The target is an acyltransferase from a Candidatus Woesearchaeota archaeon.

Target sequence: MNKPIARKHQNVIRVFKNKIICLIARYCISNSLRIFLYRFAGVKIGKNVFIGIETFLDDQFPHLIKIEDNVVISFRAILVVHDMKKVVRPIIIRKNSYIGCSSIILPGIIVGENSFVAAGSVVTKDVLSDTVVAGVPAKFLKKMDKSIR

Starting nanobody, numbered sequentially along the chain: QVQLVESGGGLVQAGDSLRLACAASGITSSIQTVGWFRQAPGKEREYIARILIRDGKTYYADSVKGRYTISRDNAKNTAYLQMNSLKPEDTANYYCAAQDIPVYSDESRYYAYWGQGTQVTVSS

The predicted pose of the binder on its target:
Amino acid sequence: MNKPIARKHQNVIRVFKNKIICLIARYCISNSLRIFLYRFAGVKIGKNVFIGIETFLDDQFPHLIKIEDNVVISFRAILVVHDMKKVVRPIIIRKNSYIGCSSIILPGIIVGENSFVAAGSVVTKDVLSDTVVAGVPAKFLKKMDKSIR
Amino acid sequence: QVQLVESGGGLVQAGDSLRLACAASGITSSIQTVGWFRQAPGKEREYIARILIRDGKTYYADSVKGRYTISRDNAKNTAYLQMNSLKPEDTANYYCAAQDIPVYSDESRYYAYWGQGTQVTVSS
């Protein structure tokens, strides 16, 4: 096929290492180990974060994913910062947010503080702070109640 | 956490130069990018320039390219914006901002830390 990857001057060993690390993180049972491995791969992860089993964090550009304090990402979520055309845009999950299982967060999305992404959602636009979004594509559903945590 | 404090603003005449400083304190090792933005009265905030900490690369908005230079003093944890050939339309409140991820973007929403701003007024 096409050889444009060589023109990017990527460190092949570093990319291969990150893919192995992220693979192990994705399937390990321990959340503490998973968090450690994702941080080692370059994902910026705050305090008291939970990342569920089989969640896919972009393993080509892990350093463009930021997950702030007290975020819960349930199992089998997908966070990708690049597409097939090599457009690369970061993902930021602001503090105290919940990412439901099997949800997809597209490149360039900021999920606001204290927000809730319902299970199975495809997030194509930023999620406003203190809101619940759901659906494919995800749309505003309601405001978060401060006592719901 | 990171705190940013801007300084160096003031009143100058058209054609003058001015140098703004952005002093960073706190957990400054987390800073990946420092950028400058400005906001004139009644207008939306405008991206000006950014410097990537890792390799020192600089980027500029078209409106200031050739007139402004962004730089950094690692020893002082301070970034600078040298503004030359100032025009009355450069009058604005200037904000320093920082990212803790390496973002190739001029969008303000990716900046986690912001200063209070410093006013620059250019009289004709």
């Amino acid at each position: 096929m096409n050889k444009p990857i060589a023109r990017k001057h990527q460190n092949v060993i570093r990319v291969f290492k990150n893919k192995i690390i992220c693979l192990i993180a994705r399937y390990c049972i321990s959340n503490s180990l998973r968090i450690f491995l994702y941080r080692f791969a370059g994902v910026k992860i705050g305090k008291n974060v939970f990342i569920g089993i089989e969640t896919f964090l972009d393993d080509q550009f892990p350093h463009l994913i930021k997950i702030e304090d007290n975020v819960v990402i349930s199992f089998r979520a997908i966070l990708v910062v690049h597409d097939m055309k090599k457009v690369v845009r970061p993902i930021i999950i602001r503090k105290n947010s919940y990412i439901g299982c099997s949800s997809i967060i597209l490149p360039g999305i900021i999920v606001g503080e204290n927000s809730f992404v319902a299970a199975g959602s495809v997030v194509t636009k930023d999620v406003l702070s203190d809101t619940v979004v759901a659906g494919v594509p995800a749309k505003f559903l309601k405001k978060m109640d401060k006592s719901i945590r | 956490q990171v705190q940013l404090v801007e300084s160096g603003g003031g009143l100058v005449q058209a054609g003058d130069s001015l140098r703004l400083a952005c002093a960073a304190s706190g957990i400054t090792s987390s800073i990946q990018t420092v950028g400058w933005f400005r906001q004139a009265p009644g207008k939306e905030r405008e991206y000006i320039a950014r410097i990537l900490i890792r390799d020192g690369k600089t980027y500029y908005a078209d409106s200031v390219k050739g007139r402004y230079t962004i730089s950094r003093d690692n020893a002082k944890n301070t970034a600078y914006l040298q503004m030359n050939s100032l025009k009355p339309e450069d009058t604005a409140n200037y904000y320093c901002a920082a990212q803790d991820i390496p973002v190739y973007s001029d969008e303000s929403r990716y900046y986690a830390y912001w200063g209070q701003g410093t006013q620059v007024t250019v009289s004709s």

Nothing here was measured at the bench: all structures and outcomes come from a model that predicts protein structure.

## Mutant 1: P102L + A112W

P102L + A112W scores below the starting nanobody, which remains the running best. Both edits lie in CDR3, where leucine loosens a backbone constrained by proline and tryptophan adds a bulky ring. Neither design docks in a reliable pose, so contacts cannot explain the drop.

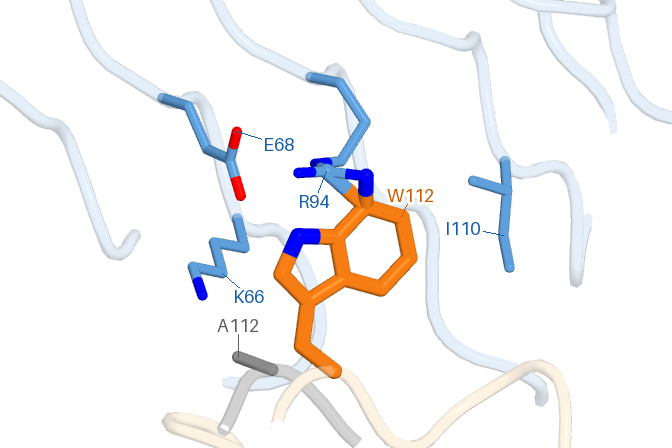
Close-up of A112W with target Lys66, Glu68, Arg94 and Ile110, showing the old side chain in gray, the new one in orange and target residues in blue. In every panel, a dashed line is a polar contact in that particular model; the text counts only contacts that most of the models share.

## Mutant 2: S30A + I101P

The pair S30A + I101P is predicted to be harmful and is dropped. CDR1 loses a hydroxyl, and CDR3 trades a branched hydrophobic side chain for a ring that restricts the backbone. The pose stays uncertain, and neither edit can be singled out.

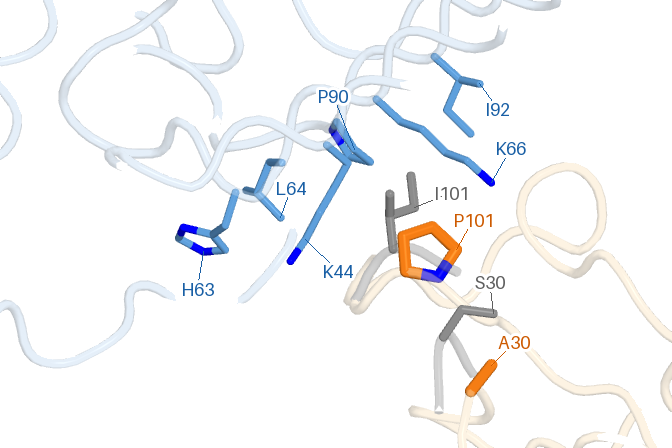
I101P and S30A, with target Lys44, His63, Leu64, Lys66, Pro90 and Ile92.

## Mutant 3: I101V + A112V

I101V + A112V is computed to be unfavorable relative to the start. These mild CDR3 edits shorten one hydrophobic side chain and enlarge another. The nanobody still finds no clear seat on the target, and the start is kept.

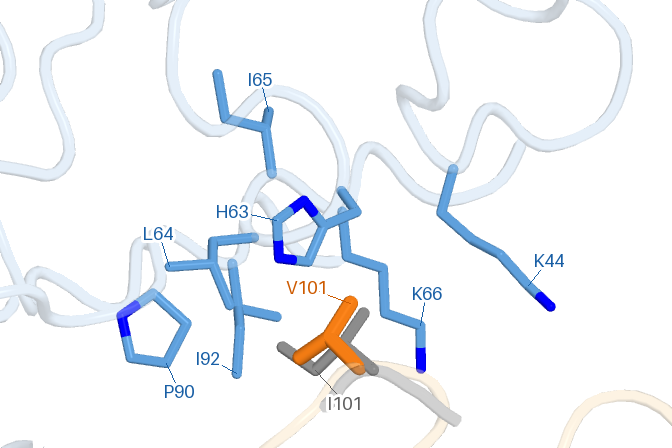
I101V, with target Lys44, His63, Leu64, Ile65, Lys66, Pro90 and Ile92.

## Mutant 4: P102I + Y110S

With P102I + Y110S, the nanobody scores below the running best. CDR3 gives up a rigid proline and an aromatic ring together. Either loss could matter, but there is no dependable interface to inspect, and both edits are discarded.

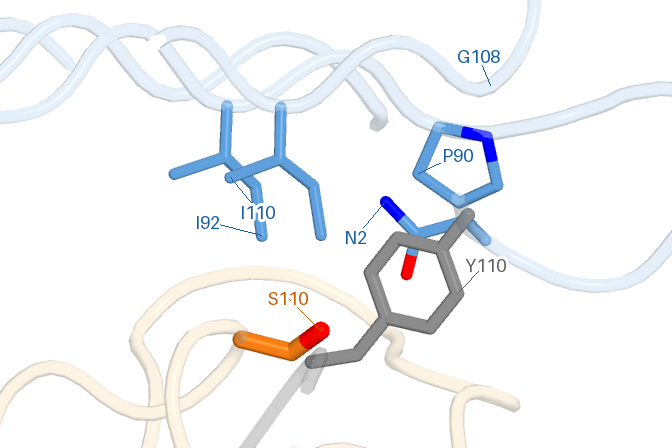
Y110S, with target Asn2, Pro90, Ile92, Gly108 and Ile110.

## Mutant 5: L52R + D100T

L52R + D100T is predicted to be harmful. Arginine adds a positive charge to CDR2 and threonine removes a negative one from CDR3, making the binder more positive overall. Its placement remains unresolved, and the start stays the running best.

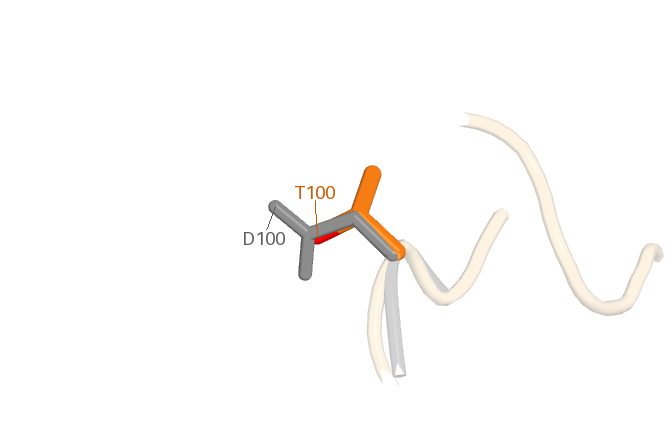
D100T, with the old binder laid onto the new pose and no target residue near enough to draw.

## Mutant 6: D100G + P102R

The combination D100G + P102R scores below the start and is not kept. It also shifts the charge toward positive, while adding glycine and removing proline probably makes CDR3 floppier. Without a trustworthy pose, these remain only possible causes.

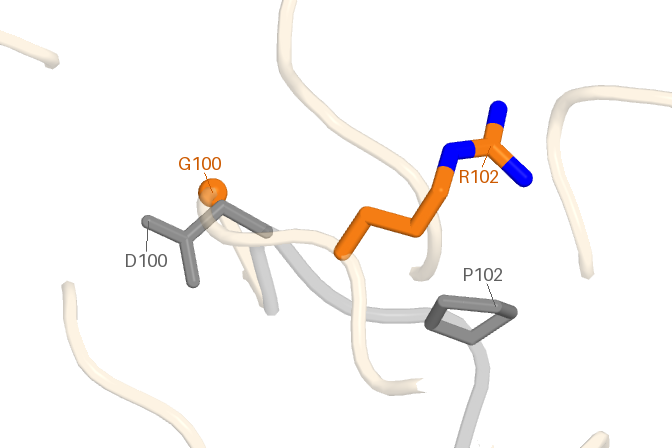
P102R and D100G, with the old binder overlaid on the new pose and no target residue in drawing range.

## Mutant 7: Y110F

Y110F scores far above the start and becomes the running best. Removing one hydroxyl from CDR3 takes the model from an uncertain placement to a defined interface. The binder's Phe110 rests against target Pro90, Gly108 and Ile110, a largely nonpolar patch of loops that suits a flat ring. With no reliable earlier pose for comparison, it is unclear why so small an edit matters so much.

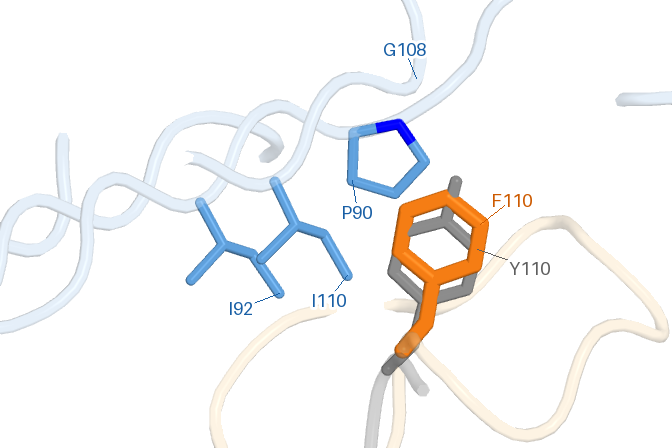
Y110F, with target Pro90, Ile92, Gly108 and Ile110.

## Mutant 8: P102K

P102K is computed to be strongly unfavorable and is rejected. In the running best, the binder's Pro102 nestles against His63 and Leu64 in a target helix. With lysine, the model can no longer place the nanobody with confidence. A long, charged chain is probably a poor substitute for a compact ring that both covers this surface and shapes CDR3.

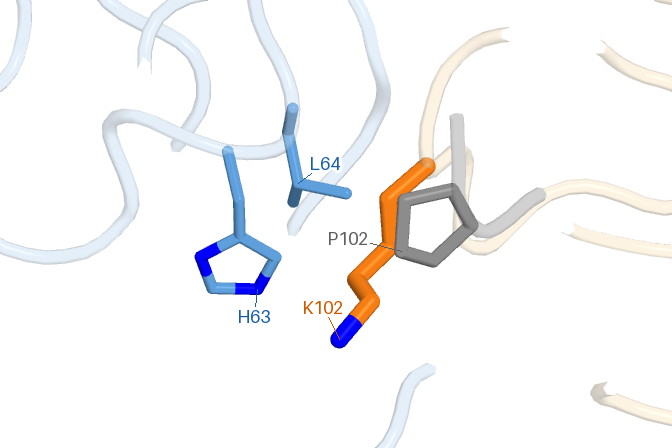
P102K, with the mutant laid onto the earlier design's pose beside target His63 and Leu64.

## Mutant 9: K57D + R109K

K57D + R109K is predicted to be helpful, and both edits enter the running best. In CDR2, Lys57 had no stable partner, whereas Asp57 lies against target Lys8 and forms a salt bridge with it.

In CDR3, Lys109 preserves what arginine did: a salt bridge to target Asp126, a hydrogen bond to the backbone of Gly108 and packing against Ile110. It also packs on Asp126, though it comes near the like charge of target Arg89. The new charge pair is a plausible source of the gain, but the edits are not tested separately.

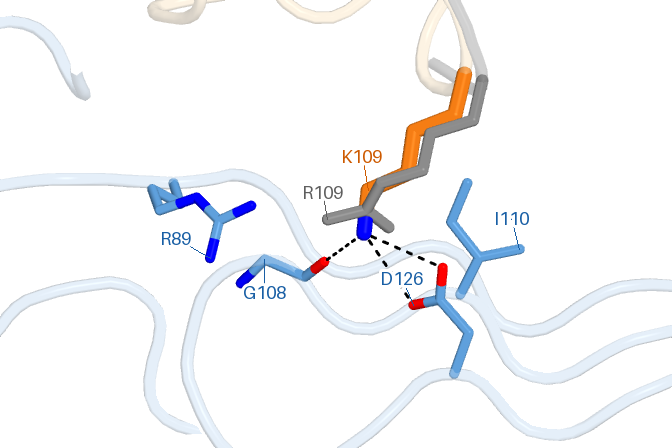
R109K, with target Arg89, Gly108, Ile110 and Asp126.

## Mutant 10: E107I

E107I scores far below the running best, which stands. Glu107 in CDR3 forms a salt bridge with target Arg89, and with isoleucine the pose becomes unreliable. A hydrocarbon cannot pair with arginine, and losing the acid may also leave the repulsion between Arg89 and the binder's Lys109 unbalanced.

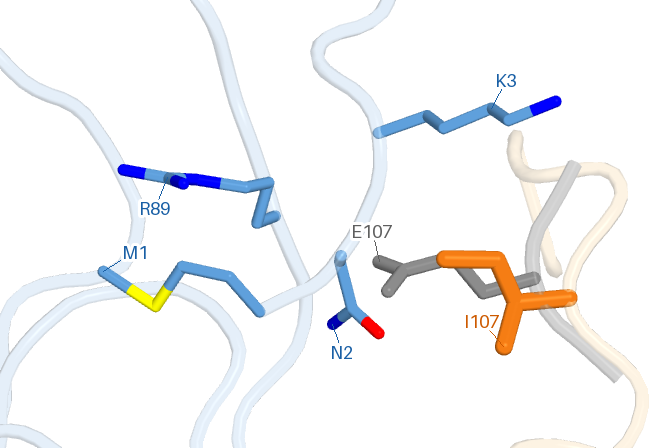
E107I, with target Met1, Asn2, Lys3 and Arg89.

## Mutant 11: D55E

D55E is predicted to be harmless, scoring about level with the running best, and is not adopted. Asp55 in CDR2 only grazes target Lys8, and the longer glutamate makes no lasting contact. The charge is conserved and there is little to lose, which fits a peripheral position.

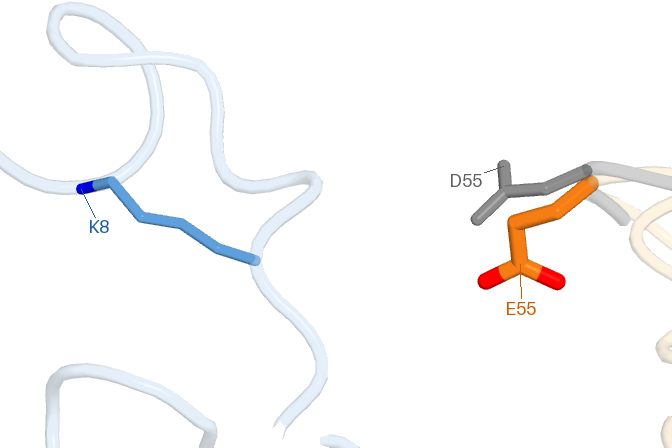
D55E, with target Lys8.

## Mutant 12: I101Y

The edit I101Y is predicted to be very harmful and is discarded. The binder's Ile101 sits among target Lys44, Lys66, Pro90 and Ile92, where the hydrocarbon stems of the lysines can help form a nonpolar seat. With tyrosine, no convincing pose remains. Its long, rigid side chain is probably too large for that space.

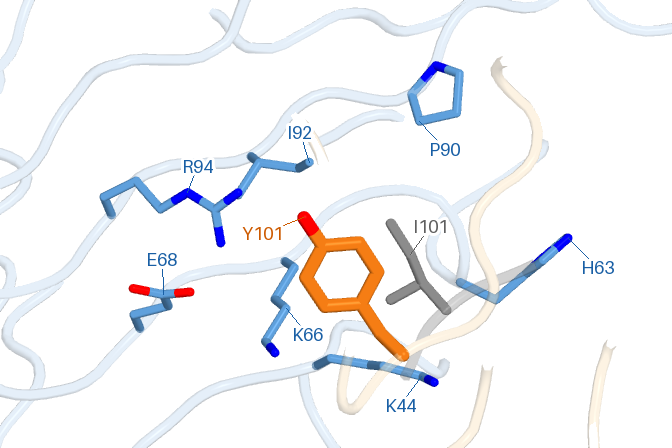
I101Y, with target Lys44, His63, Lys66, Glu68, Pro90, Ile92 and Arg94.

## Mutant 13: F110Y + A112D

F110Y + A112D scores above the running best and replaces it. The restored Tyr110 keeps the ring contacts with target Pro90, Gly108 and Ile110 and adds a hydrogen bond to the Gly108 backbone. Ala112 had no consistent contact, but Asp112 forms salt bridges with target Lys66 and Arg94, despite the nearby negative charge of target Glu68.

Elsewhere, the binder's Asp57 and Tyr59 gain hydrogen bonds to target His9, and its Tyr104 meets target Ile5. Its Lys109 loses the hydrogen bond to Gly108 and the packing on Asp126. Neither edit can take sole credit, but tyrosine at 110 is evidently compatible with this interface, so the effect of Y110F probably depended on the surrounding sequence.

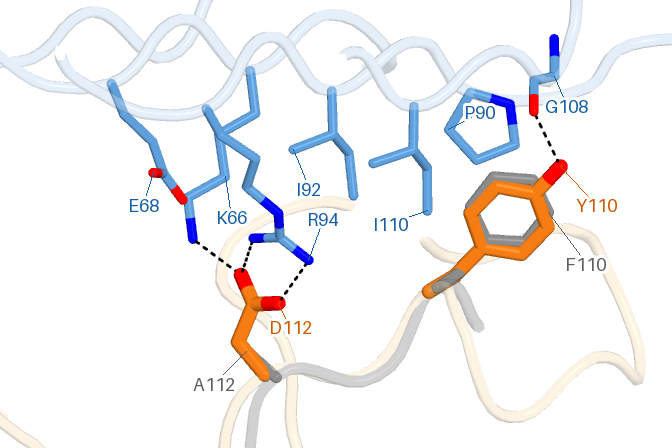
F110Y and A112D, with target Lys66, Glu68, Pro90, Ile92, Arg94, Gly108 and Ile110.

## Mutant 14: Q32E + Y59Q + D106S

Together, Q32E + Y59Q + D106S are computed to be favorable, and all are carried forward. In CDR1, Glu32 brushes target Lys44, where glutamine had no regular partner. In CDR2, Gln59 gives up tyrosine's packing on target Ile5 and its hydrogen bond to His9. In CDR3, Ser106 only skims target Met1 and Asn2, whereas aspartate packed against Asn2. The binder's Asp57 and Tyr104 also let go of His9.

These contacts, mostly losses, do not explain the gain. An acid near Lys44 may help, and the contacts around His9 appear dispensable.

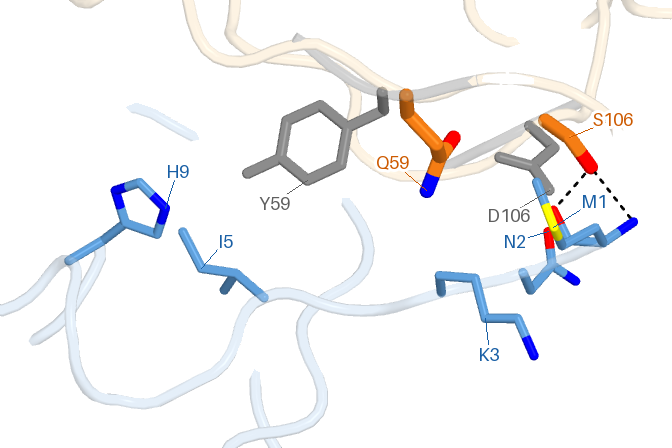
D106S and Y59Q, with target Met1, Asn2, Lys3, Ile5 and His9.

## Mutant 15: Q59F

Q59F scores well below the running best, a large drop, so glutamine stays. Neither side chain holds a contact with the target, leaving the result unexplained. Ring size alone is an unlikely cause, since tyrosine occupied this position in earlier docked designs.

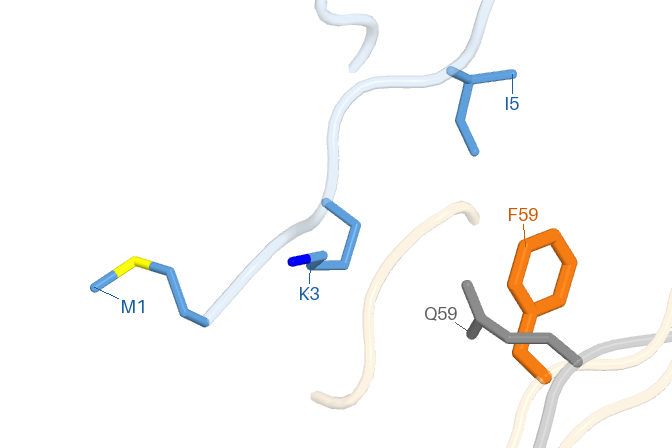
Q59F, with target Met1, Lys3 and Ile5.

## Mutant 16: Y110R

Y110R is computed to be unfavorable and is not kept. The binder's Arg110 hydrogen bonds to the backbones of target Pro90 and Gly108 and still touches Ile110, but it lacks the ring's packing on Pro90 and Gly108. Target Pro90 also exchanges its contact with the binder's Ile101 for one with Tyr104, and the binder's Lys109 gains a backbone hydrogen bond with target Arg94. The added hydrogen bonds apparently do not make up for the lost ring.

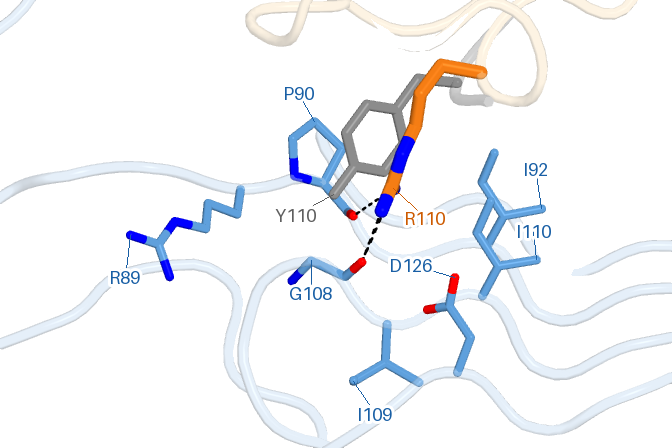
Y110R, with target Arg89, Pro90, Ile92, Gly108, Ile109, Ile110 and Asp126.

## The resulting design

Mutant 14 is the overall best. It carries Q32E + K57D + Y59Q + D106S + R109K + A112D, scores far above the start and has a confidently modelled interface.

Final sequence: QVQLVESGGGLVQAGDSLRLACAASGITSSIETVGWFRQAPGKEREYIARILIRDGDTQYADSVKGRYTISRDNAKNTAYLQMNSLKPEDTANYYCAAQDIPVYSSESKYYDYWGQGTQVTVSS

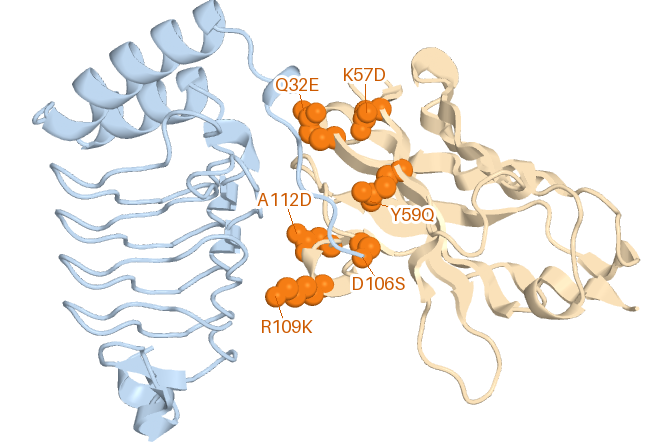
The whole final complex, with the target in pale blue, the binder in pale orange and side chains that differ from the start as orange spheres.

## What this target wants

The predictions favor an interface carried by CDR3, with a nonpolar center. They prefer the binder's Ile101 among target Lys44, Lys66, Pro90 and Ile92, its Pro102 against His63 and Leu64, and an aromatic ring at binder position 110 over Pro90, Gly108 and Ile110. The binder's Tyr104, never edited, extends this packing to target Leu64 and Val88.

Around that center, the model favors complementary polar groups. Target Lys66 takes a hydrogen bond from the binder's Gln99 and salt bridges from its Asp100 and Asp112, the latter also reaching target Arg94. The binder's Lys109 pairs with target Asp126. Glu107 is worth keeping too, although in the final model it packs on target Asn2 and no longer bridges to Arg89.

The substitutions to avoid, as computed, are tyrosine at binder position 101, lysine at 102, isoleucine at 107, arginine at 110 and, for reasons unknown, phenylalanine at 59.